# Reading a minibinder interface on SsrA-binding protein

The starting design is an 83-residue, three-helix minibinder with no reliably defined placement on its target, bacterial SsrA-binding protein. Every structure and binding effect described here is computed, not measured.

Target sequence: MILKIINQNKKAVFDYEILDEFKAGIMLSGSEIKSVRKGNVNLKGSYVSVHNARAFLKGAHISRYPYDCGADYDPFRDRELLLNKSELHKIVNHLNTQGVTIVPLAIGLEGKYAKLKIGVARGKKKHDKRESIKKREAKRQIDRAMKRHI

Starting binder: DPILRSKADGVEYMLEHIQFFFDEGKYPPNLEEYAEKQLRLARRYYRENPDGPLAGRIRELIEMARRILREIREEIRRREARQ

This is the structural model for those sequences.
């Protein structure tokens, strides 16, 4: 049972600390699964919305499959995620924590079906990056001073 | 008719998808609505081409959708009876 990755949300891993992961089914139309199998899917800028015990992938792009899509196909339509009650309870519990969100990480194929990896995520703050830079600079200055005494 | 065949393929995929995740317990509370949509689509496709070469296949999809709906509704009833 191996998830064959089709598209990754690389920006999400850069922007967020991932605290937990879930593998969800995703409700696609028969034409959309054909597009995903061809790699015509993009998660950039997408997000996961949870309300009323339902989870949705929003803002993801699945290209029109030209042979069998209707004229009014929306490539950015919302797509419901398939999770069990236990997984949903864990996700809702995480979302009660301030500063936590759910982000799509990757979409892939497991057998016949598309699956979405989603992550419980906390944003990396600009302040935290600045403090790491300040600590490196302070250490360099201490190292220079110590070198002079020896 | 390649368009009708593709539409029938779509219904079949969706019904298999619904069945698979229902059996795994990985489904939204409104899974019945998704199955009902597939039944409506299959019935419409049949009505539009009742004597075509795909009519038999589409009729089988209608029966598959009916069976899946019955299973989902029975599970809903079982859960309500346990509460």
């Amino acid at each position: 049972m191996i998830l064959k990755i089709i598209n990754q949300n690389k920006k999400a891993v850069f922007d967020y600390e991932i605290l937990d992961e879930f593998k969800a089914g995703i409700m696609l139309s028969g034409s959309e699964i054909k597009s995903v199998r061809k790699g015509n899917v993009n998660l950039k800028g997408s997000y996961v919305s949870v309300h009323n015990a339902r989870a949705f992938l929003k803002g993801a792009h699945i290209s029109r499959y030209p042979y069998d899509c209707g004229a009014d196909y929306d490539p950015f339509r919302d797509r419901e995620l398939l999770l069990n009650k236990s997984e949903l309870h864990k996700i809702v519990n995480h979302l009660n924590t301030q500063g936590v969100t759910i982000v799509p990480l990757a979409i892939g194929l497991e057998g016949k079906y598309a699956k979405l990896k989603i992550g419980v995520a906390r944003g990396k703050k600009k302040h935290d990056k600045r403090e790491s830079i300040k600590k490196r600079e302070a250490k360099r200055q201490i190292d220079r001073a110590m070198k002079r005494h020896i | 008719d390649p368009i009708l065949r593709s539409k029938a393929d779509g219904v079949e995929y969706m019904l298999e998808h619904i069945q698979f995740f229902f059996d795994e317990g990985k489904y939204p509370p409104n899974l019945e609505e998704y199955a009902e949509k597939q039944l409506r689509l299959a019935r419409r496709y049949y009505r539009e081409n009742p004597d075509g070469p795909l009519a038999g296949r589409i009729r089988e999809l209608i029966e598959m959708a009916r069976r899946i709906l019955r299973e989902i509704r029975e599970e809903i009833r079982r859960r309500e009876a346990r509460q």

Each round modifies the working design, the best variant so far.

## Round 1

The binder takes Y to R at position 13 and F to I at position 21, both in helix 1, where the original contacts are uncertain. When the pair is modeled, the complex is destabilized. The variant's placement is also unreliable, so contacts cannot explain the loss.

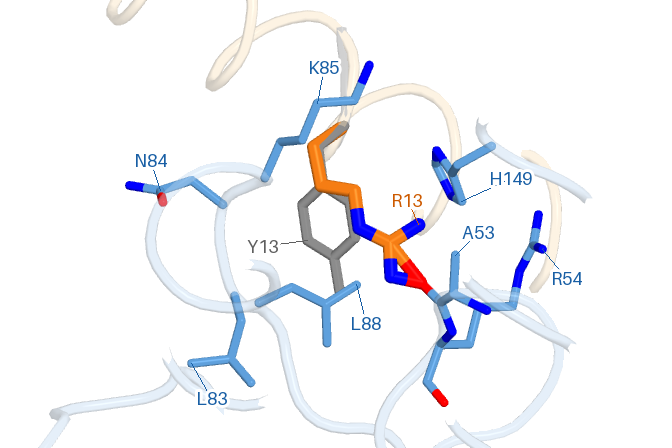
Y to R at position 13, old binder overlaid on the new pose, with the old side chain gray, the new orange, and target residues including R54, L83 and K85 blue. The close-ups each come from a single predicted structure, whose polar contacts are dashed; only those that persist from model to model count as bonds in the text.

## Round 2

Next come Y to I at loop position 27 and R to E at position 79 in helix 3, neither with established partners. This variant is predicted to bind about as favorably as the working design. Its placement remains unresolved, and neither substitution is kept.

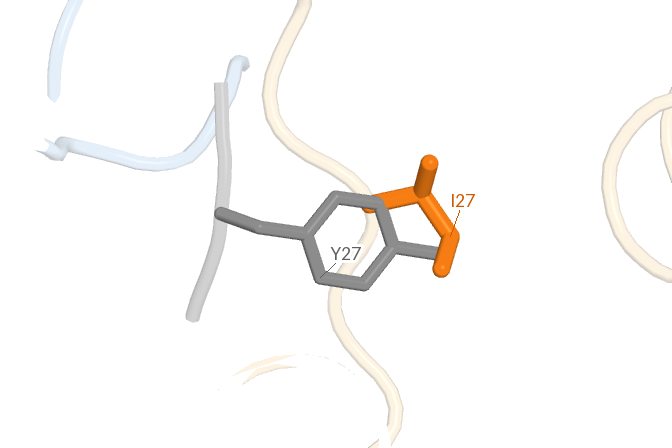
Y to I at position 27, old binder overlaid on the new pose, with no target residue near enough to draw.

## Round 3

Now Y to I at position 27 is made alone, the tyrosine's partners still unknown. Predicted binding appears diminished, so the starting design stays. E79 may have offset this cost in round 2, but there is no trustworthy geometry to say how.

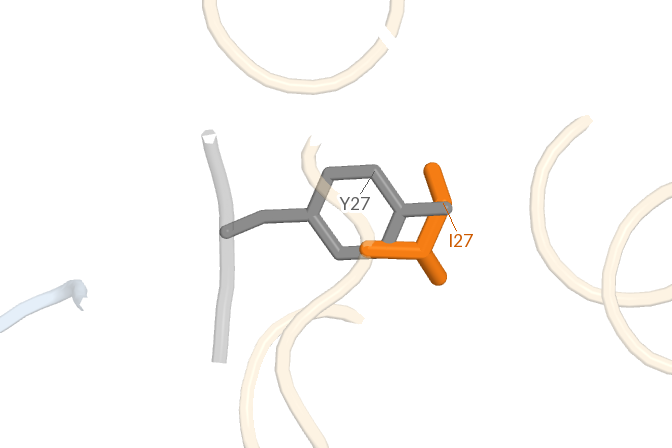
Y to I at position 27, old binder superposed on the new pose, with no target residue in drawing range.

## Round 4

The substitution is H to Q at position 17 in helix 1, where the histidine has no assignable contacts. It is a large improvement for predicted binding and gives a new working design.

The binder now has a defined position: Q17 lies against target M27 and Y113 and hydrogen-bonds to the backbone of target L28. Histidine's rigid ring may fit this spot poorly, so its removal could matter more than the new hydrogen bond.

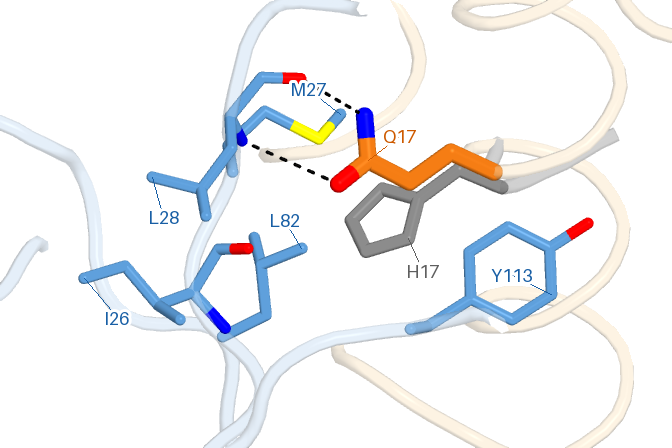
H to Q at position 17, with target M27, L28 and Y113.

## Round 5

Y to I at position 27 returns on the Q17 background. Here the tyrosine rests against target K85 and L88 and makes a backbone-to-backbone hydrogen bond with target L83. When the substitution is modeled, the complex is destabilized, so Y27 stays.

I27 only grazes target L83. Binder N30 gains a hydrogen bond to target E80, while binder M14 loses its packing against target M27. The shorter, branched side chain probably fails to hold the loop in place.

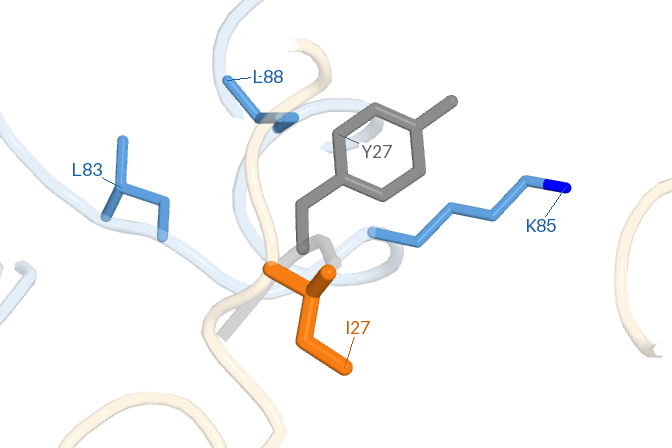
Y to I at position 27, with target L83, K85 and L88.

## Round 6

This round pairs K to L at position 26 with E to D at position 33. Loop residue K26 lies against target L82 and L83, and E33 in helix 2 forms a salt bridge with target R54. In simulations, the variant is predicted to bind about as favorably as the working design, and it is not kept.

Both replacements preserve those contacts, and binder F21 picks up target I26. Leucine plausibly stands in for lysine's hydrocarbon stem, while aspartate retains the charge.

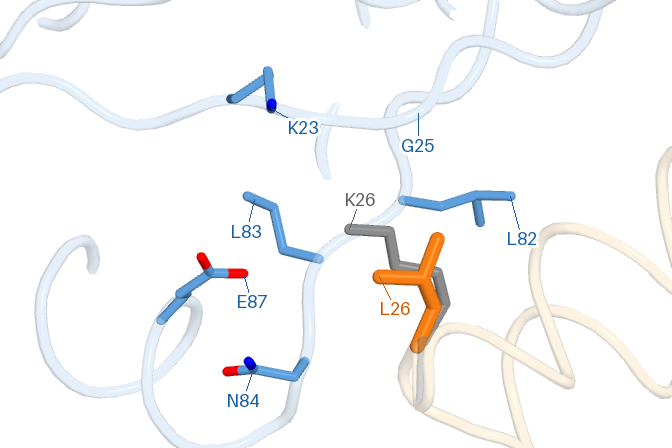
K to L at position 26, with target L82, L83 and N84.

## Round 7

F to I at position 21 replaces a ring seated against target G25, L82 and K115. In its presence, predicted binding appears sharply diminished, and F21 stays.

The variant has no dependable placement. Because glycine has no side chain, target G25 likely leaves a hollow that a broad ring fills better than a short, branched residue.

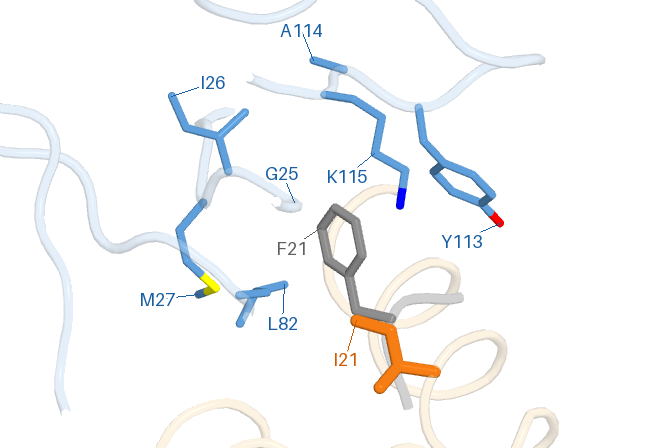
F to I at position 21, with target G25, L82 and K115.

## Round 8

Q to I at position 17 accompanies K to I at position 26. Q17 contacts target M27, Y113 and the L28 backbone, while K26 contacts target L82 and L83. Together they are a large setback for predicted binding and are dropped.

The placement again becomes uncertain. Since leucine is tolerated at 26, I suspect that branching at 17 crowds the target backbone, but neither substitution is isolated.

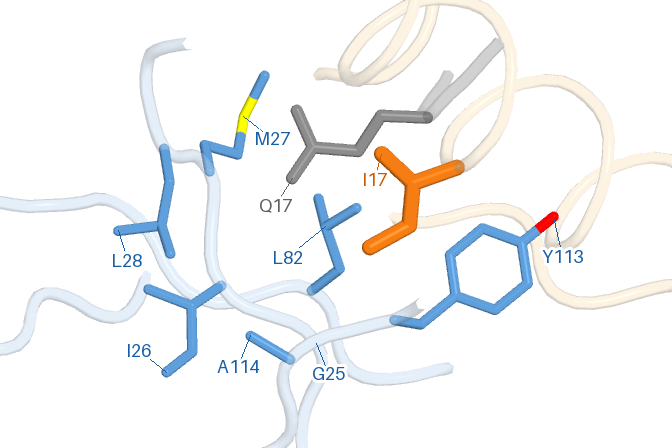
Q to I at position 17, with target M27, L28 and Y113.

## Round 9

The substitutions are N to I at position 30 and R to E at position 79. N30 in helix 2 hydrogen-bonds to the backbone of target A53, and R79 brushes target K85. When they are modeled, the complex is stabilized, and both join the working design.

I30 settles against target L82, while E79 has no persistent partner. Added hydrophobic contact could help, as could removing a positive charge near target K85. The credit cannot be divided.

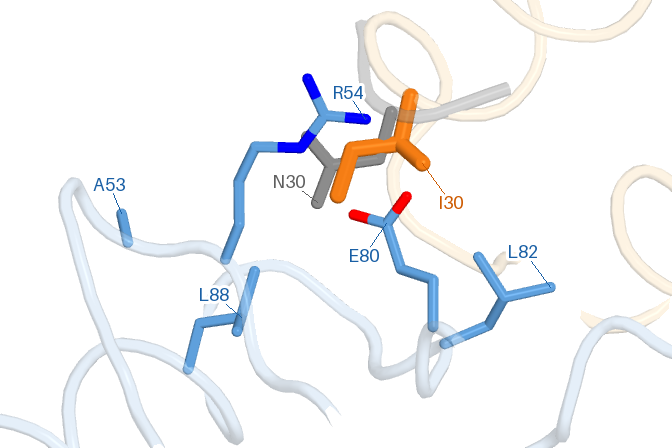
N to I at position 30, with target A53, E80 and L82.

## Round 10

S to K at position 6 comes with F to V at position 21. S6 in helix 1 touches target C69, and F21 now covers target G25, M27, L82 and K115. The variant is predicted to bind less favorably than the working design and is set aside.

K6 hydrogen-bonds to the backbone of target Y67, V21 retains only target L82, and binder K26 approaches the like-charged target K115. Lost ring packing is the likeliest cause, given round 7, though K6 may contribute.

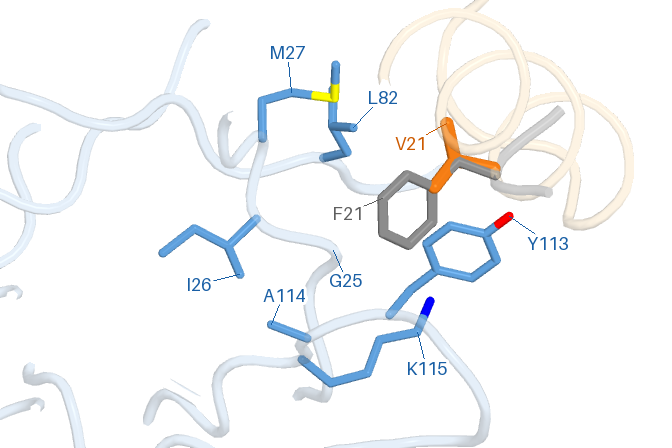
F to V at position 21, with target G25, M27, L82 and K115.

## Round 11

E to D at position 33, now alone, shortens the acid paired with target R54. Predicted binding appears essentially unaffected, and E33 stays.

D33 keeps the salt bridge, suggesting that either length suffices. Binder S6 loses its contact with target C69 at no evident cost.

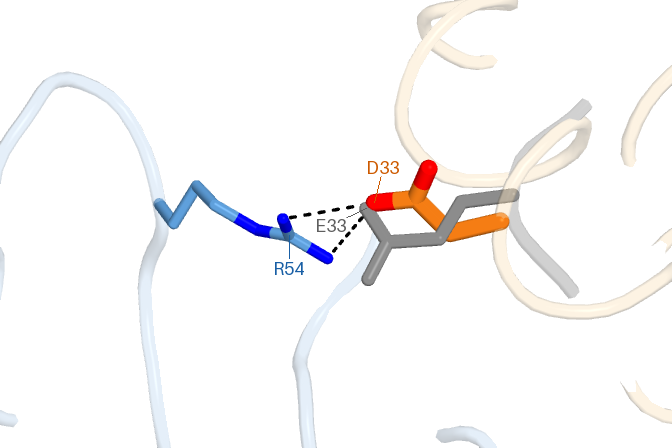
E to D at position 33, with target R54.

## Round 12

Q to A at position 17 trims the side chain that meets target M27, Y113 and the L28 backbone. It is a roughly neutral change for predicted binding, and Q17 stays.

A17 touches only target Y113. Binder M14 regains target M27, while binder S6 leaves target C69. The hydrogen bond seems dispensable, which supports reading round 4 as relief from a poorly fitting histidine.

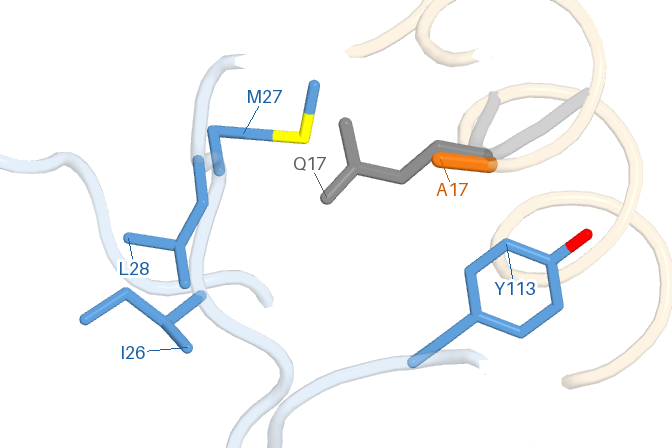
Q to A at position 17, with target M27, L28 and Y113.

## Round 13

Helix 1 takes P to E at position 2 and E to L at position 16. P2 skims target C69, and E16 forms a salt bridge with target K112. When the pair is modeled, the complex is largely unaffected, and neither is kept.

E2 has no lasting contact, L16 just reaches target Y113, and the contact from binder S6 lapses again. The lost salt bridge may be worth little because water competes for those charges.

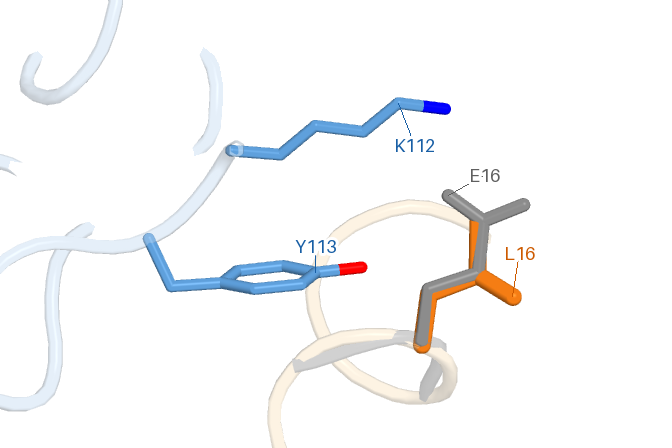
E to L at position 16, with target K112 and Y113.

## Round 14

Further along helix 1 come F to G at position 20 and E to Q at position 24. F20 leans on target Y113, while E24 pairs with target K115 but sits near the like-charged target E110. From simulations, the variant is expected to bind about as favorably as the working design, which stays.

G20 scarcely meets target Y113, and Q24 hydrogen-bonds to target K115. Binder F21 gains target Y113 as binder Y13 loses it. At target K112, a backbone hydrogen bond from binder Q17 appears as the salt bridge from binder E16 breaks. Binder M14 gains its packing and S6 loses its own. This rearrangement, with less charge repulsion, may compensate for the missing ring.

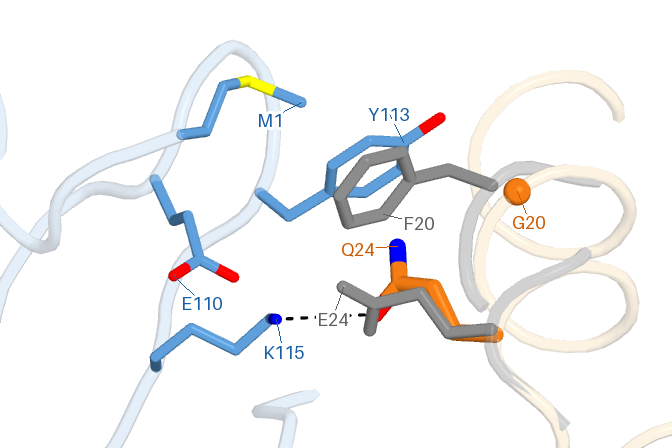
F to G at position 20 and E to Q at position 24, with target E110, Y113 and K115.

## Round 15

E to W at position 16 is combined with Y to V at position 34. E16 pairs with target K112, while Y34 in helix 2 lies against target M27 and E80, hydrogen-bonding to the latter. Predicted binding appears diminished, and both substitutions are dropped.

W16 only brushes target Y113, and V34 keeps target M27 but loses E80. Binder Y13 gains a hydrogen bond to the target K112 backbone, and binder S6 leaves target C69. Since round 13 tolerates losing E16, I suspect the missing tyrosine, though tryptophan's bulk could also matter.

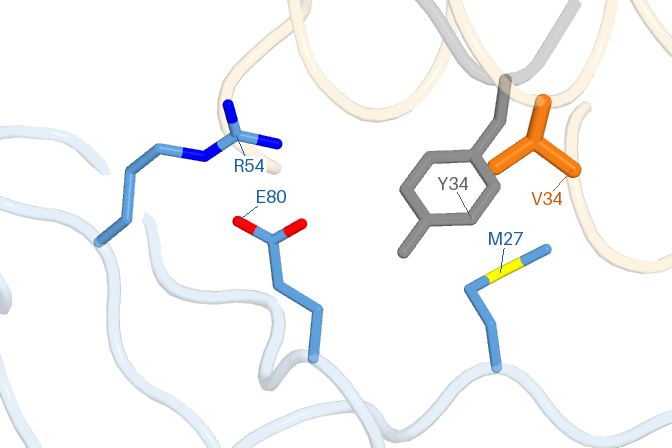
Y to V at position 34, with target M27, R54 and E80.

## Round 16

P to E at position 2 now accompanies K to A at position 26. P2 grazes target C69, and K26 rests on target L82 and L83. The pair is about neutral for predicted binding and is not adopted.

E2 skims target C69, and A26 makes only glancing contact with target L82, L83 and N84. Binder M14 replaces F21 against target M27, and binder S6 and I30 lose their packing. These contacts, like the lysine's, seem secondary.

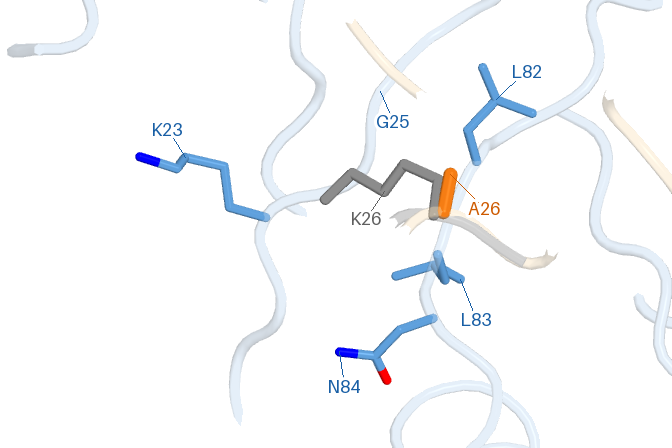
K to A at position 26, with target L82, L83 and N84.

## Round 17

Helix 1 takes Y to F at position 13 and M to R at position 14. Y13 covers target S29, G30, I33 and Y113, while M14 lightly touches target M27, L28 and S29. When the pair is modeled, the complex is essentially unaffected, and neither is kept.

F13 preserves the ring's contacts, so the hydroxyl looks unnecessary. R14 lies against target M27 but approaches the positive target R77, effects that may cancel.

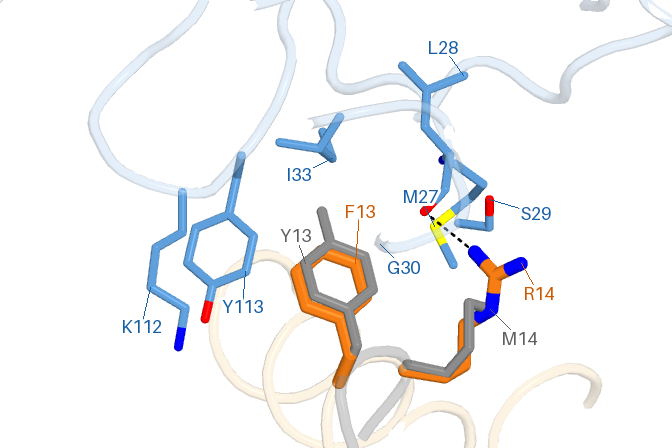
Y to F at position 13 and M to R at position 14, with target M27, S29, G30, I33 and Y113.

## What the target wants

The best design comes from round 9 and carries H to Q at position 17, N to I at position 30 and R to E at position 79. It is predicted to bind far better than the start, with a confidently modeled interface.

Final binder: DPILRSKADGVEYMLEQIQFFFDEGKYPPILEEYAEKQLRLARRYYRENPDGPLAGRIRELIEMARRILREIREEIRREEARQ

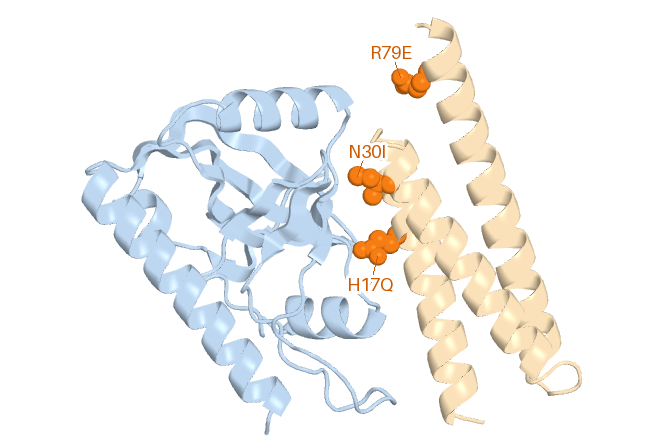
The final complex, target pale blue and binder pale orange, with side chains that differ from the start as orange spheres.

The predictions most clearly favor aromatic residues at binder positions 21 and 27: phenylalanine over target G25, M27, L82 and K115, and tyrosine against target K85 and L88, its backbone bonded to L83. Position 17 does well with glutamine or alanine. With less certainty, the predictions favor Y34 reaching target E80, and I30 together with E79.

Either acid at binder position 33 pairs with target R54, and either ring tried at 13 covers the patch around target G30. Binder positions 2, 14, 16, 20, 24 and 26 each tolerate some change, at least in certain pairings. The predictions argue against histidine at 17 and probably isoleucine there, and against short, branched replacements for the rings at 21, 27 and probably 34.